Mutating a minibinder against ribosomal protein L17

The target is 50S ribosomal protein L17 from Candidatus Sungbacteria.

Target sequence: MRHRKKGRKFGRERNIRRALMKSLAVSFFTKGRIETTEAKAKELRPFVERLISFGKNPTVAHRRIIAARVSPAITNAIIRMGEKMKSRNGGYTRVIKAGPRKSDSSQRAIIEAVE

Starting binder sequence: MSFKEKVEKKIKEFINAIKANFEMKDIWNEVGGGDEEVDEEEEEIMIKVMKLLKQDFINALIKLIKEHLQQ

In silico complex, binder last:
């Protein structure tokens, strides 16, 4: 049986996008803020905010989800940020427009944790 | 807290952990462009996490049962 499904390329492209977002999330939790394109900052925001919510309730299950889907190396950083956000029910980050870069006019933004 | 209440709490925690894992998967799907097809890498991650969550739950129940039987 030689039946092939279409859509193999969609899966590979999706994995590349997810790897980029994972890398941006690692940078965000390591530094507390990062500068990137406005589009990437807006895409990253719901993902990092969900991770912060997991850090507010650092169960073993939540630690395993964070370690598997992001990185074991920054799990403690995520938990520390969740502790800072205990009093909030969402809105853990802000995206600040940084204007276009001179060299290529790309729309830049800073994503950072709120206090 | 009674033995029954401790078991019910662990079951609730496990159900919530399963929901959290699927919620994170849905967020990743949206980041990937909203494609509902699941590739092999996402399937491997889902299976790995679910296996770990199940093992944690089973171990927690075994601990509760052992403690109860020692009373």
């Amino acid at each position: 049986m030689r039946h092939r499904k279409k859509g193999r390329k969609f899966g590979r492209e999706r994995n590349i996008r997810r790897a980029l977002m994972k890398s941006l999330a690692v940078s965000f939790f390591t530094k507390g803020r990062i500068e990137t394109t406005e589009a990437k900052a807006k895409e990253l925001r719901p993902f990092v905010e969900r991770l912060i919510s997991f850090g507010k309730n650092p169960t073993v299950a939540h630690r395993r989800i964070i370690a598997a889907r992001v990185s074991p190396a920054i799990t403690n950083a995520i938990i520390r940020m969740g502790e800072k956000m205990k009093s909030r029910n969402g809105g853990y980050t802000r995206v600040i427009k940084a204007g276009p870069r001179k060299s290529d006019s790309s729309q830049r933004a800073i994503i950072e944790a709120v206090e | 807290m009674s033995f029954k209440e401790k078991v019910e709490k662990k079951i609730k925690e496990f159900i919530n952990a399963i929901k959290a894992n699927f919620e994170m998967k849905d967020i990743w799907n949206e980041v990937g462009g909203g494609d509902e097809e699941v590739d092999e890498e996402e399937e491997e991650i889902m299976i790995k996490v679910m296996k770990l969550l199940k093992q944690d739950f089973i171990n927690a129940l075994i601990k509760l049962i052992k403690e109860h039987l020692q009373q």

All structures and binding outcomes here are computed predictions, not laboratory measurements.

1. If only mutations that improve binding are worth keeping, does p.Gly32Ala + p.Glu42Asn qualify? It doesn't; predicted binding falls below that of the starting binder, which remains the parent sequence. Binder Gly32, in helix 1, grazes target Arg14 and Arg17, while binder Glu42, in helix 2, forms salt bridges with target Arg18 and Arg69. Neutral asparagine cannot keep those charge pairs, a plausible cost, but the candidate has no reliable bound model and either mutation could be responsible.

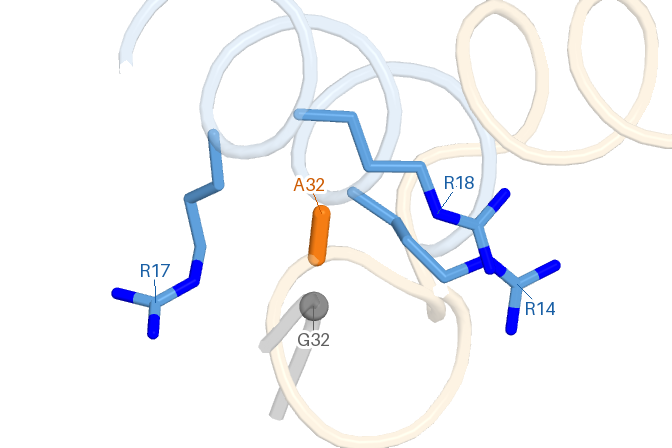
Binder p.Gly32Ala, with the old residue gray and the new orange, beside target Arg14, Arg17 and Arg18 in blue. Each close-up shows one of several predicted models, with close polar atoms joined by dashes; the text counts only contacts that most of the models share.

2. How does p.Glu41Met + p.Leu52Phe affect affinity for the target? Predicted affinity drops sharply. In helix 2 of the parent sequence, Glu41 hydrogen-bonds to target Asn15 and Leu52 rests against target Arg64. Methionine is a poor hydrogen-bond partner and phenylalanine needs more room than leucine. Either might matter, though the new contacts cannot be modelled with confidence.

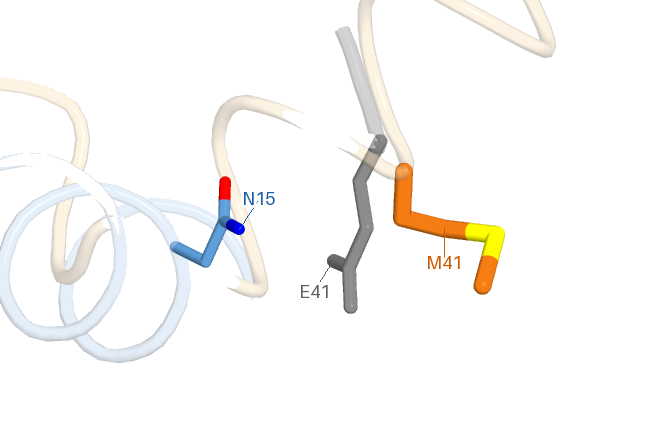
Binder p.Glu41Met beside target Asn15.

3. Is p.Ser2Thr + p.Leu52Gln a gain, a loss or a wash? A predicted gain, and this candidate becomes the parent sequence. Binder loop position 2 has no lasting target contact before or after. Binder Gln52 only brushes target Arg64, where leucine packed, while binder Glu23 gains packing against target Phe54. A polar amide may suit the charged surroundings of position 52, but the contacts do not clearly explain the gain or assign it to one mutation.

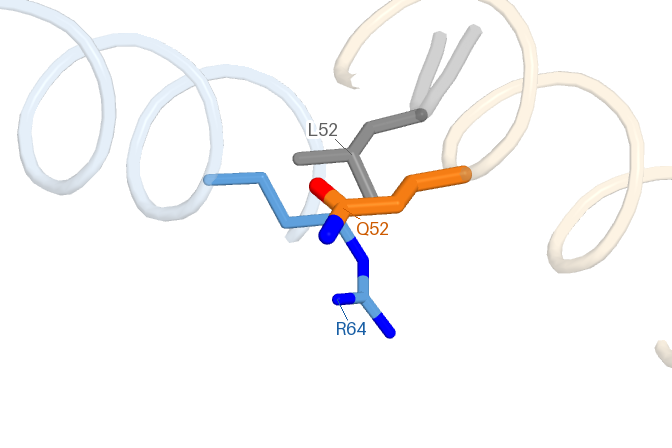
Binder p.Leu52Gln beside target Arg64.

4. Does p.Ala17Val + p.Glu42Ala improve binding? No, it makes predicted binding much worse. Binder Ala17, in helix 1, lightly touches target Ala61 and Ile65, and binder Glu42 pairs with target Arg69. Valine adds a branched side chain that helices tolerate less well, and alanine removes the acid. With no dependable complex to inspect, both are only possible causes.

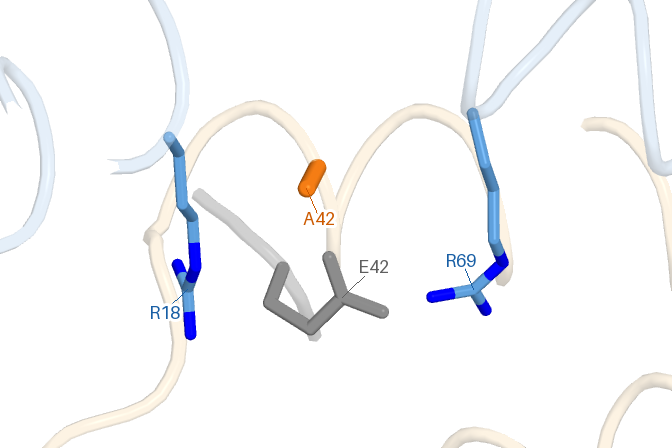
Binder p.Glu42Ala with target Arg18 and Arg69.

5. Is p.Ala17Met + p.Leu53Ala worth making? Probably not; binding is predicted to fall steeply. In the parent sequence, Ala17 and the helix 2 residue Leu53 both meet target Ala61, the leucine more closely. Lengthening one side chain while trimming the other may spoil this shared nonpolar patch, although the candidate's placement is uncertain.

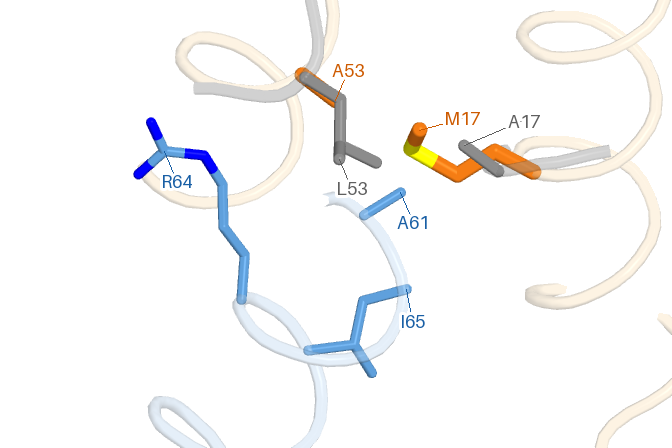
Binder p.Ala17Met + p.Leu53Ala with target Ala61, Arg64 and Ile65.

6. With room only for improvements, does p.Met24Trp + p.Glu36Tyr make the cut? It doesn't; computed binding goes far down. Binder Met24, in helix 1, nestles among target Leu51, Phe54, Ile65 and Arg69, whereas binder loop residue Glu36 has no regular partner. Flexible methionine can adapt to a recess that a rigid indole may overfill. That is an inference, since the mutations come together and yield no trustworthy complex.

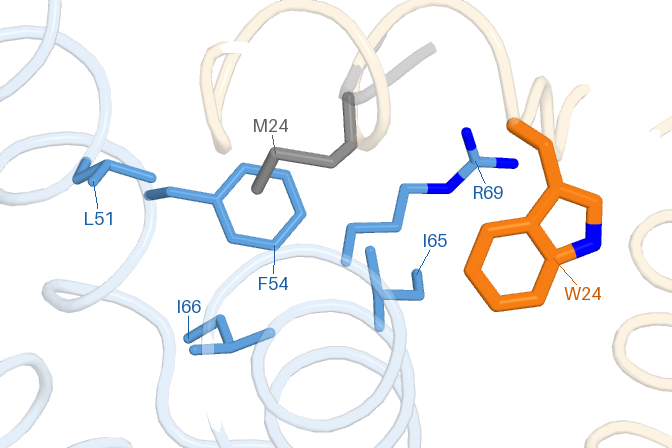
Binder p.Met24Trp among target Leu51, Phe54, Ile65 and Arg69.

7. What does p.Glu36Ala + p.Val49Pro do to affinity? Modelled affinity decreases greatly. Binder Glu36 holds no stable contact and binder Val49 only skims target Ile65 and Ala68, so lost contacts explain little, and the new arrangement is unresolved. Proline lacks the backbone hydrogen that a helix needs, and it may distort helix 2.

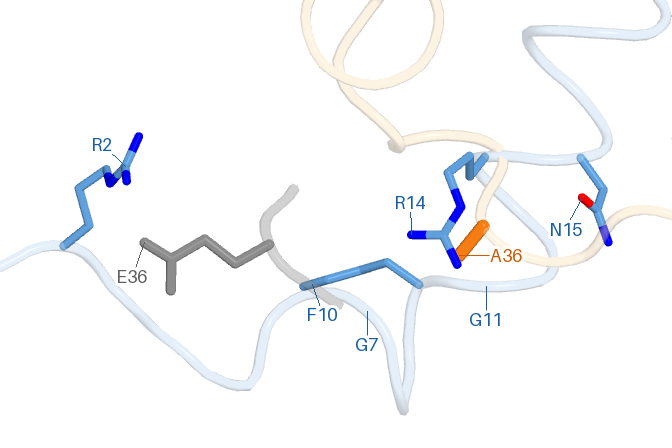
Binder p.Glu36Ala with target Gly7, Gly11, Arg14 and Asn15.

8. Gain, loss or wash for p.Glu37Asp + p.Leu53Phe + p.Ala60Leu? A large predicted loss. Binder Leu53 packs against target Ala61, while the binder's Glu37, in the loop, and Ala60, in helix 2, make no consistent contact. No convincing bound structure emerges, and the old contacts do not reveal which mutation, or which combination, does the damage.

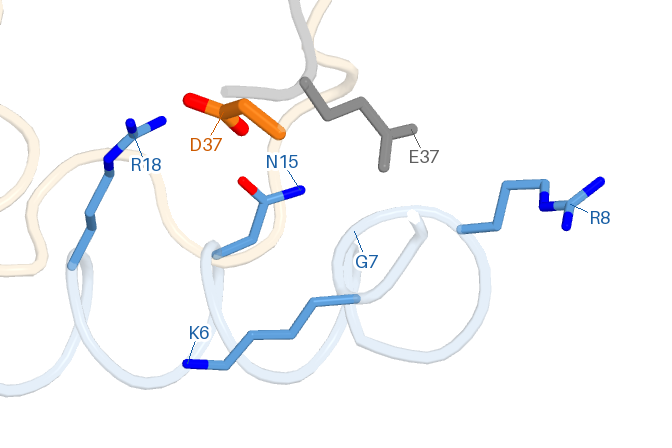
Binder p.Glu37Asp with target Lys6, Arg8, Asn15 and Arg18.

9. Does p.Lys9Glu + p.Asn21Gln + p.Leu53Phe strengthen binding? No, binding is expected to be far weaker. In binder helix 1, Lys9 does not engage the target, but Asn21 lies against target Ile65 and hydrogen-bonds to target Arg69. Glutamine's extra carbon could push the amide out of register. The new geometry is uncertain, however, and this cannot be separated from the charge reversal at position 9 or the ring added near target Ala61.

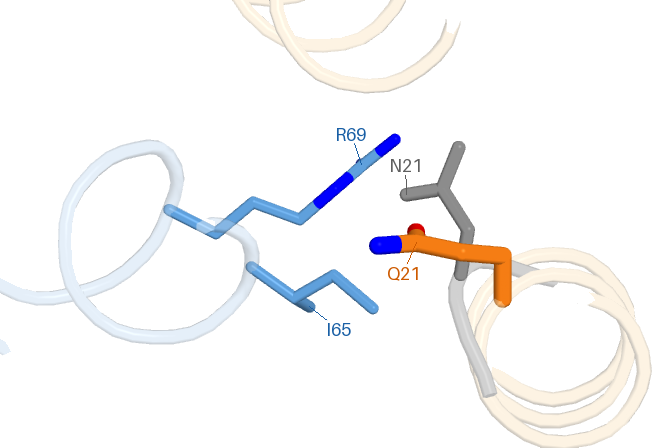
Binder p.Asn21Gln with target Ile65 and Arg69.

10. Would p.Ala17Arg + p.Glu23Arg + p.Gly33Ala be worthwhile? Probably not; a steep fall in binding is predicted. Binder Glu23 leans on target Phe54, binder Ala17 grazes target Ala61 and Ile65, and binder loop residue Gly33 brushes target Arg17. The candidate cannot be placed reliably, but adding two arginines and removing an acid could well repel this arginine-rich surface.

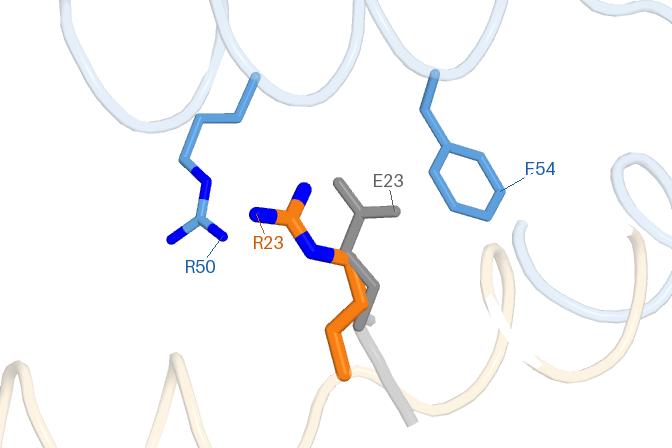
Binder p.Glu23Arg with target Arg50 and Phe54.

11. Does p.Ala20Leu + p.Ile45His + p.Val49Phe qualify as an improvement? It doesn't; predicted binding drops a long way. Binder Ala20, in helix 1, fits against target Phe54 and His62. Binder Ile45 packs against target Ala68 and Arg69, and binder Val49 skims target Ile65 and Ala68. A longer chain and two rings may crowd these sites, though no firm model confirms a clash.

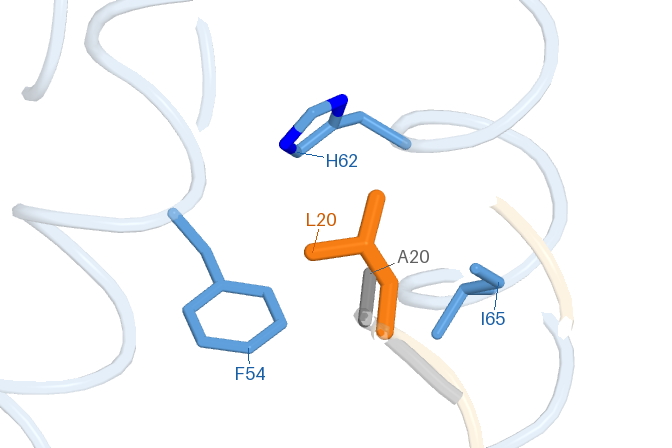
Binder p.Ala20Leu with target Phe54, His62 and Ile65.

12. How does affinity respond to p.Glu37Ser + p.Asp56Tyr? Computed affinity decreases sharply. Binder Glu37 has no persistent partner, but binder Asp56, in helix 2, forms a salt bridge with target Arg64 that tyrosine cannot reproduce. Losing that bridge, along with some overall negative charge, is a reasonable explanation, although where the new side chains sit is unclear.

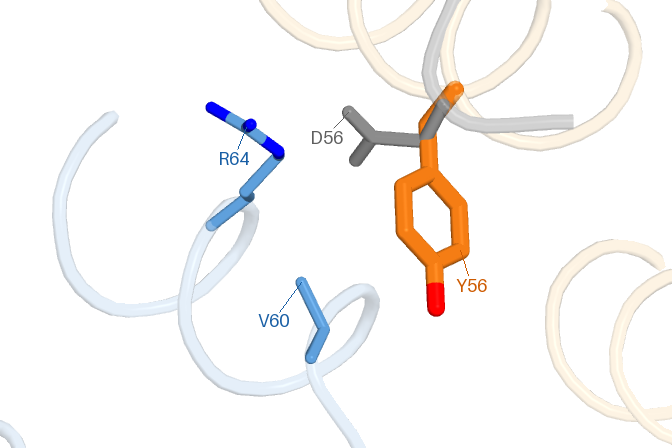
Binder p.Asp56Tyr with target Val60 and Arg64.

13. Is p.Ile27Gln + p.Asp35Leu a gain, a loss or a wash? A heavy loss is predicted. Binder Ile27, in helix 1, lies on target Phe47 and Arg50, and binder loop residue Asp35 just reaches target Arg14. The mutations put a polar group at a hydrophobic contact and a greasy one near a charge. Both look mismatched, but there is no credible complex in which to check.

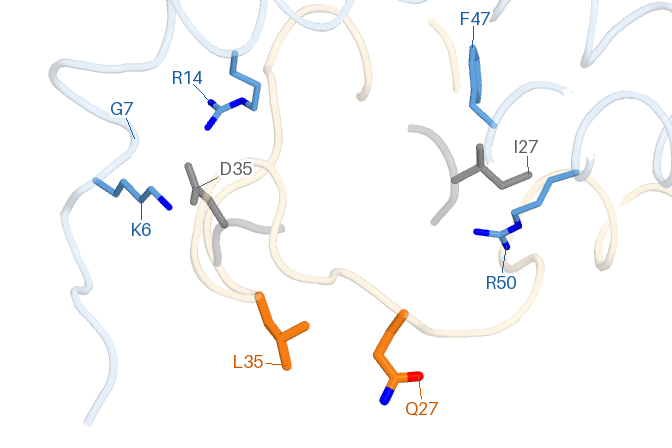
Binder p.Ile27Gln + p.Asp35Leu with target Arg14, Phe47 and Arg50.

14. Does p.Ala17Glu + p.Asp39Glu + p.Glu42Gln improve binding? No, modelled binding is much worse. Binder loop residue Asp39 forms salt bridges with target Arg14 and Arg18, as binder Glu42 does with target Arg69. The candidate, whose docking is uncertain, lengthens the first acid, neutralizes the second and puts a charge near nonpolar target Ala61 and Ile65. Net charge is unchanged, which suggests that the placement of acids matters.

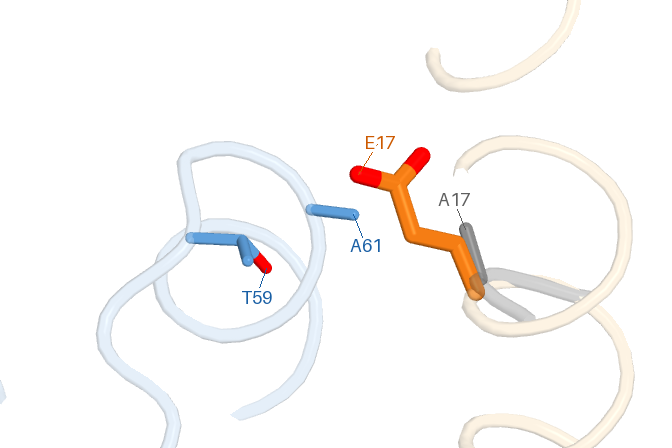
Binder p.Ala17Glu with target Thr59 and Ala61.

15. Is p.Trp28Asp + p.Glu30Tyr + p.Gly33Asp worth a try? Probably not; binding is expected to fall greatly. Binder Trp28, in helix 1, spreads across target Arg18, Lys22, Phe47, Arg69 and Val70, with hydrogen bonds to both arginines. Binder Glu30 pairs with target Arg50, and binder Gly33 grazes target Arg17. No clear binding mode remains, perhaps because aspartate cannot cover the indole's footprint and tyrosine gives up the salt bridge.

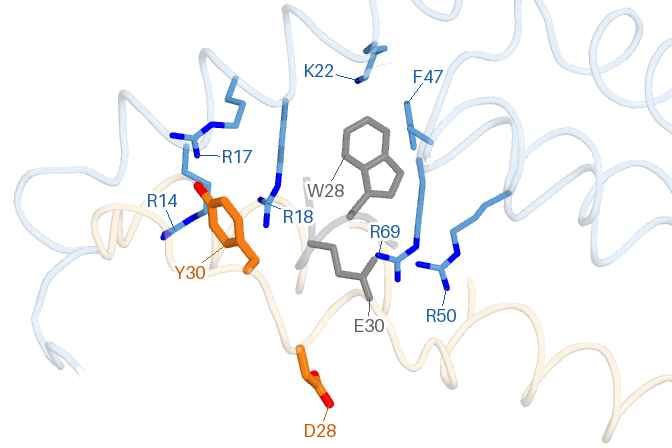
Binder p.Trp28Asp + p.Glu30Tyr with target Arg18, Lys22, Phe47, Arg50 and Arg69.

16. If only better binders are kept, does p.Val38Glu + p.Ile45Thr + p.Leu53Phe qualify? It does; predicted binding goes up, and this becomes the parent sequence. Binder Phe53 reaches target Ala61, Arg64 and Ile65, where leucine packed only against Ala61. Binder Thr45 keeps target Arg69 but loses Ala68, and binder loop position 38 stays unengaged. Elsewhere, binder Met24 gains target Phe47 and Arg50, binder Glu23 shifts its packing from target Phe54 to Arg50, and binder Trp28 loses its hydrogen bonds. The ring's wider reach may help, as may the added acid. Yet Phe53 also appears in candidates 8 and 9, so the accompanying mutations evidently matter.

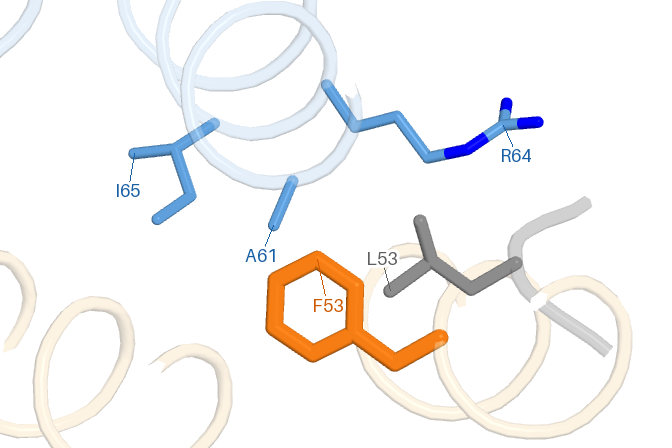
Binder p.Leu53Phe with target Ala61, Arg64 and Ile65.

17. What is the effect of p.Ala20Phe + p.Glu41Thr + p.Phe53Met on affinity? Predicted affinity decreases steeply. In the parent sequence, Ala20 sits against target Phe54, Glu41 hydrogen-bonds to target Asn15, and Phe53 covers target Ala61, Arg64 and Ile65. All are altered, and no reliable complex results. As in candidate 11, a larger residue at binder position 20 accompanies a loss, hinting at limited room there.

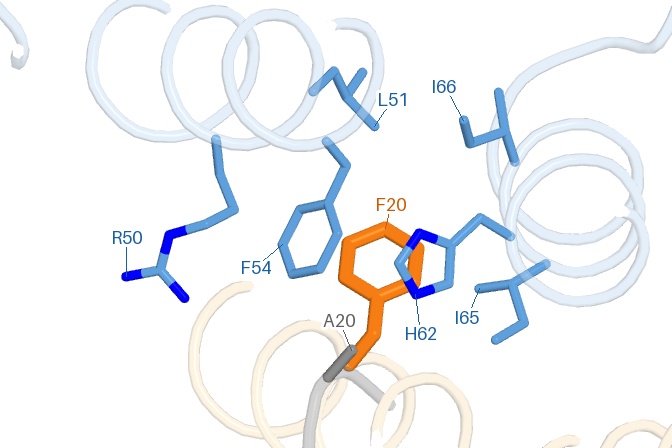
Binder p.Ala20Phe with target Leu51, Phe54, His62 and Ile65.

18. Gain, loss or wash for p.Glu37Gly + p.Met46Phe? A large predicted gain, and both mutations are kept. In binder helix 2, Met46 only brushes target Arg69, whereas Phe46 packs against it, plausibly because an aromatic face suits arginine's flat, positive end. Binder Asn21 gains a backbone hydrogen bond to that arginine while leaving target Ile65, and binder Ala20 picks up target His62. Binder Glu23 trades its packing and salt bridge with target Arg50 for contact with target Phe54. Binder position 37 has no stable contact either way, but glycine may relax the loop, so the credit cannot be divided.

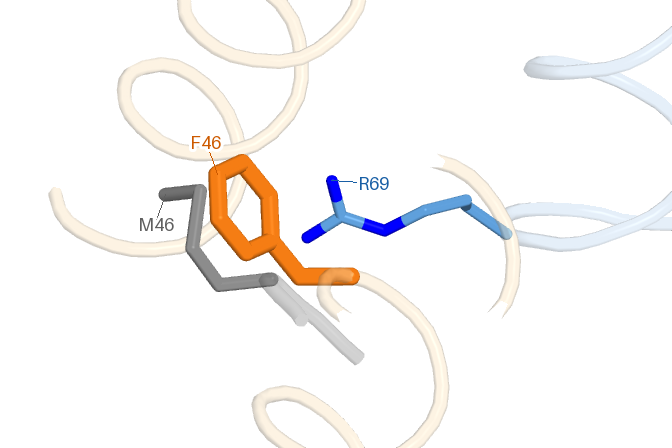
Binder p.Met46Phe beside target Arg69.

The best design overall is candidate 18, which carries p.Ser2Thr + p.Glu37Gly + p.Val38Glu + p.Ile45Thr + p.Met46Phe + p.Leu52Gln + p.Leu53Phe and is predicted to bind far better than the starting binder, with a confidently modelled interface.

Final binder sequence: MTFKEKVEKKIKEFINAIKANFEMKDIWNEVGGGDEGEDEEEEETFIKVMKQFKQDFINALIKLIKEHLQQ

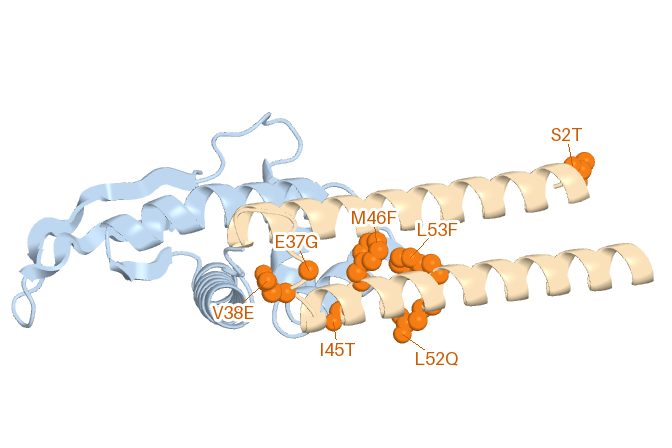
The whole final complex, with the target pale blue, the binder pale orange and side chains that differ from the start as orange spheres.

The predictions favor a binder that covers this target's hydrophobic patch and places acids beside the surrounding arginines. On binder helix 1, that means a small Ala20 against target Phe54 and His62, a flexible, nonpolar Met24 among target Leu51, Phe54 and Ile65, and hydrophobic Ile27, Trp28 and Val31 around target Phe47. On binder helix 2, the best design has aromatic rings at position 46, against target Arg69, and position 53, across target Ala61, Arg64 and Ile65.

Target Arg69 is a hub, also receiving hydrogen bonds from binder Asn21 and a salt bridge from binder Glu42. The binder's Glu30, Asp39 and Asp56 pair with target Arg50, Arg18 and Arg64, respectively, while binder positions 45 and 52 accept neutral polar side chains.

The predictions disfavor candidates that enlarge binder Ala17, Ala20 or Met24, put polar residues in place of Ile27 or Trp28, neutralize Glu42 or Asp56, add arginines facing the target, or place proline within helix 2. Because every candidate combines mutations, these preferences are inferred from patterns and none is established for a single position alone.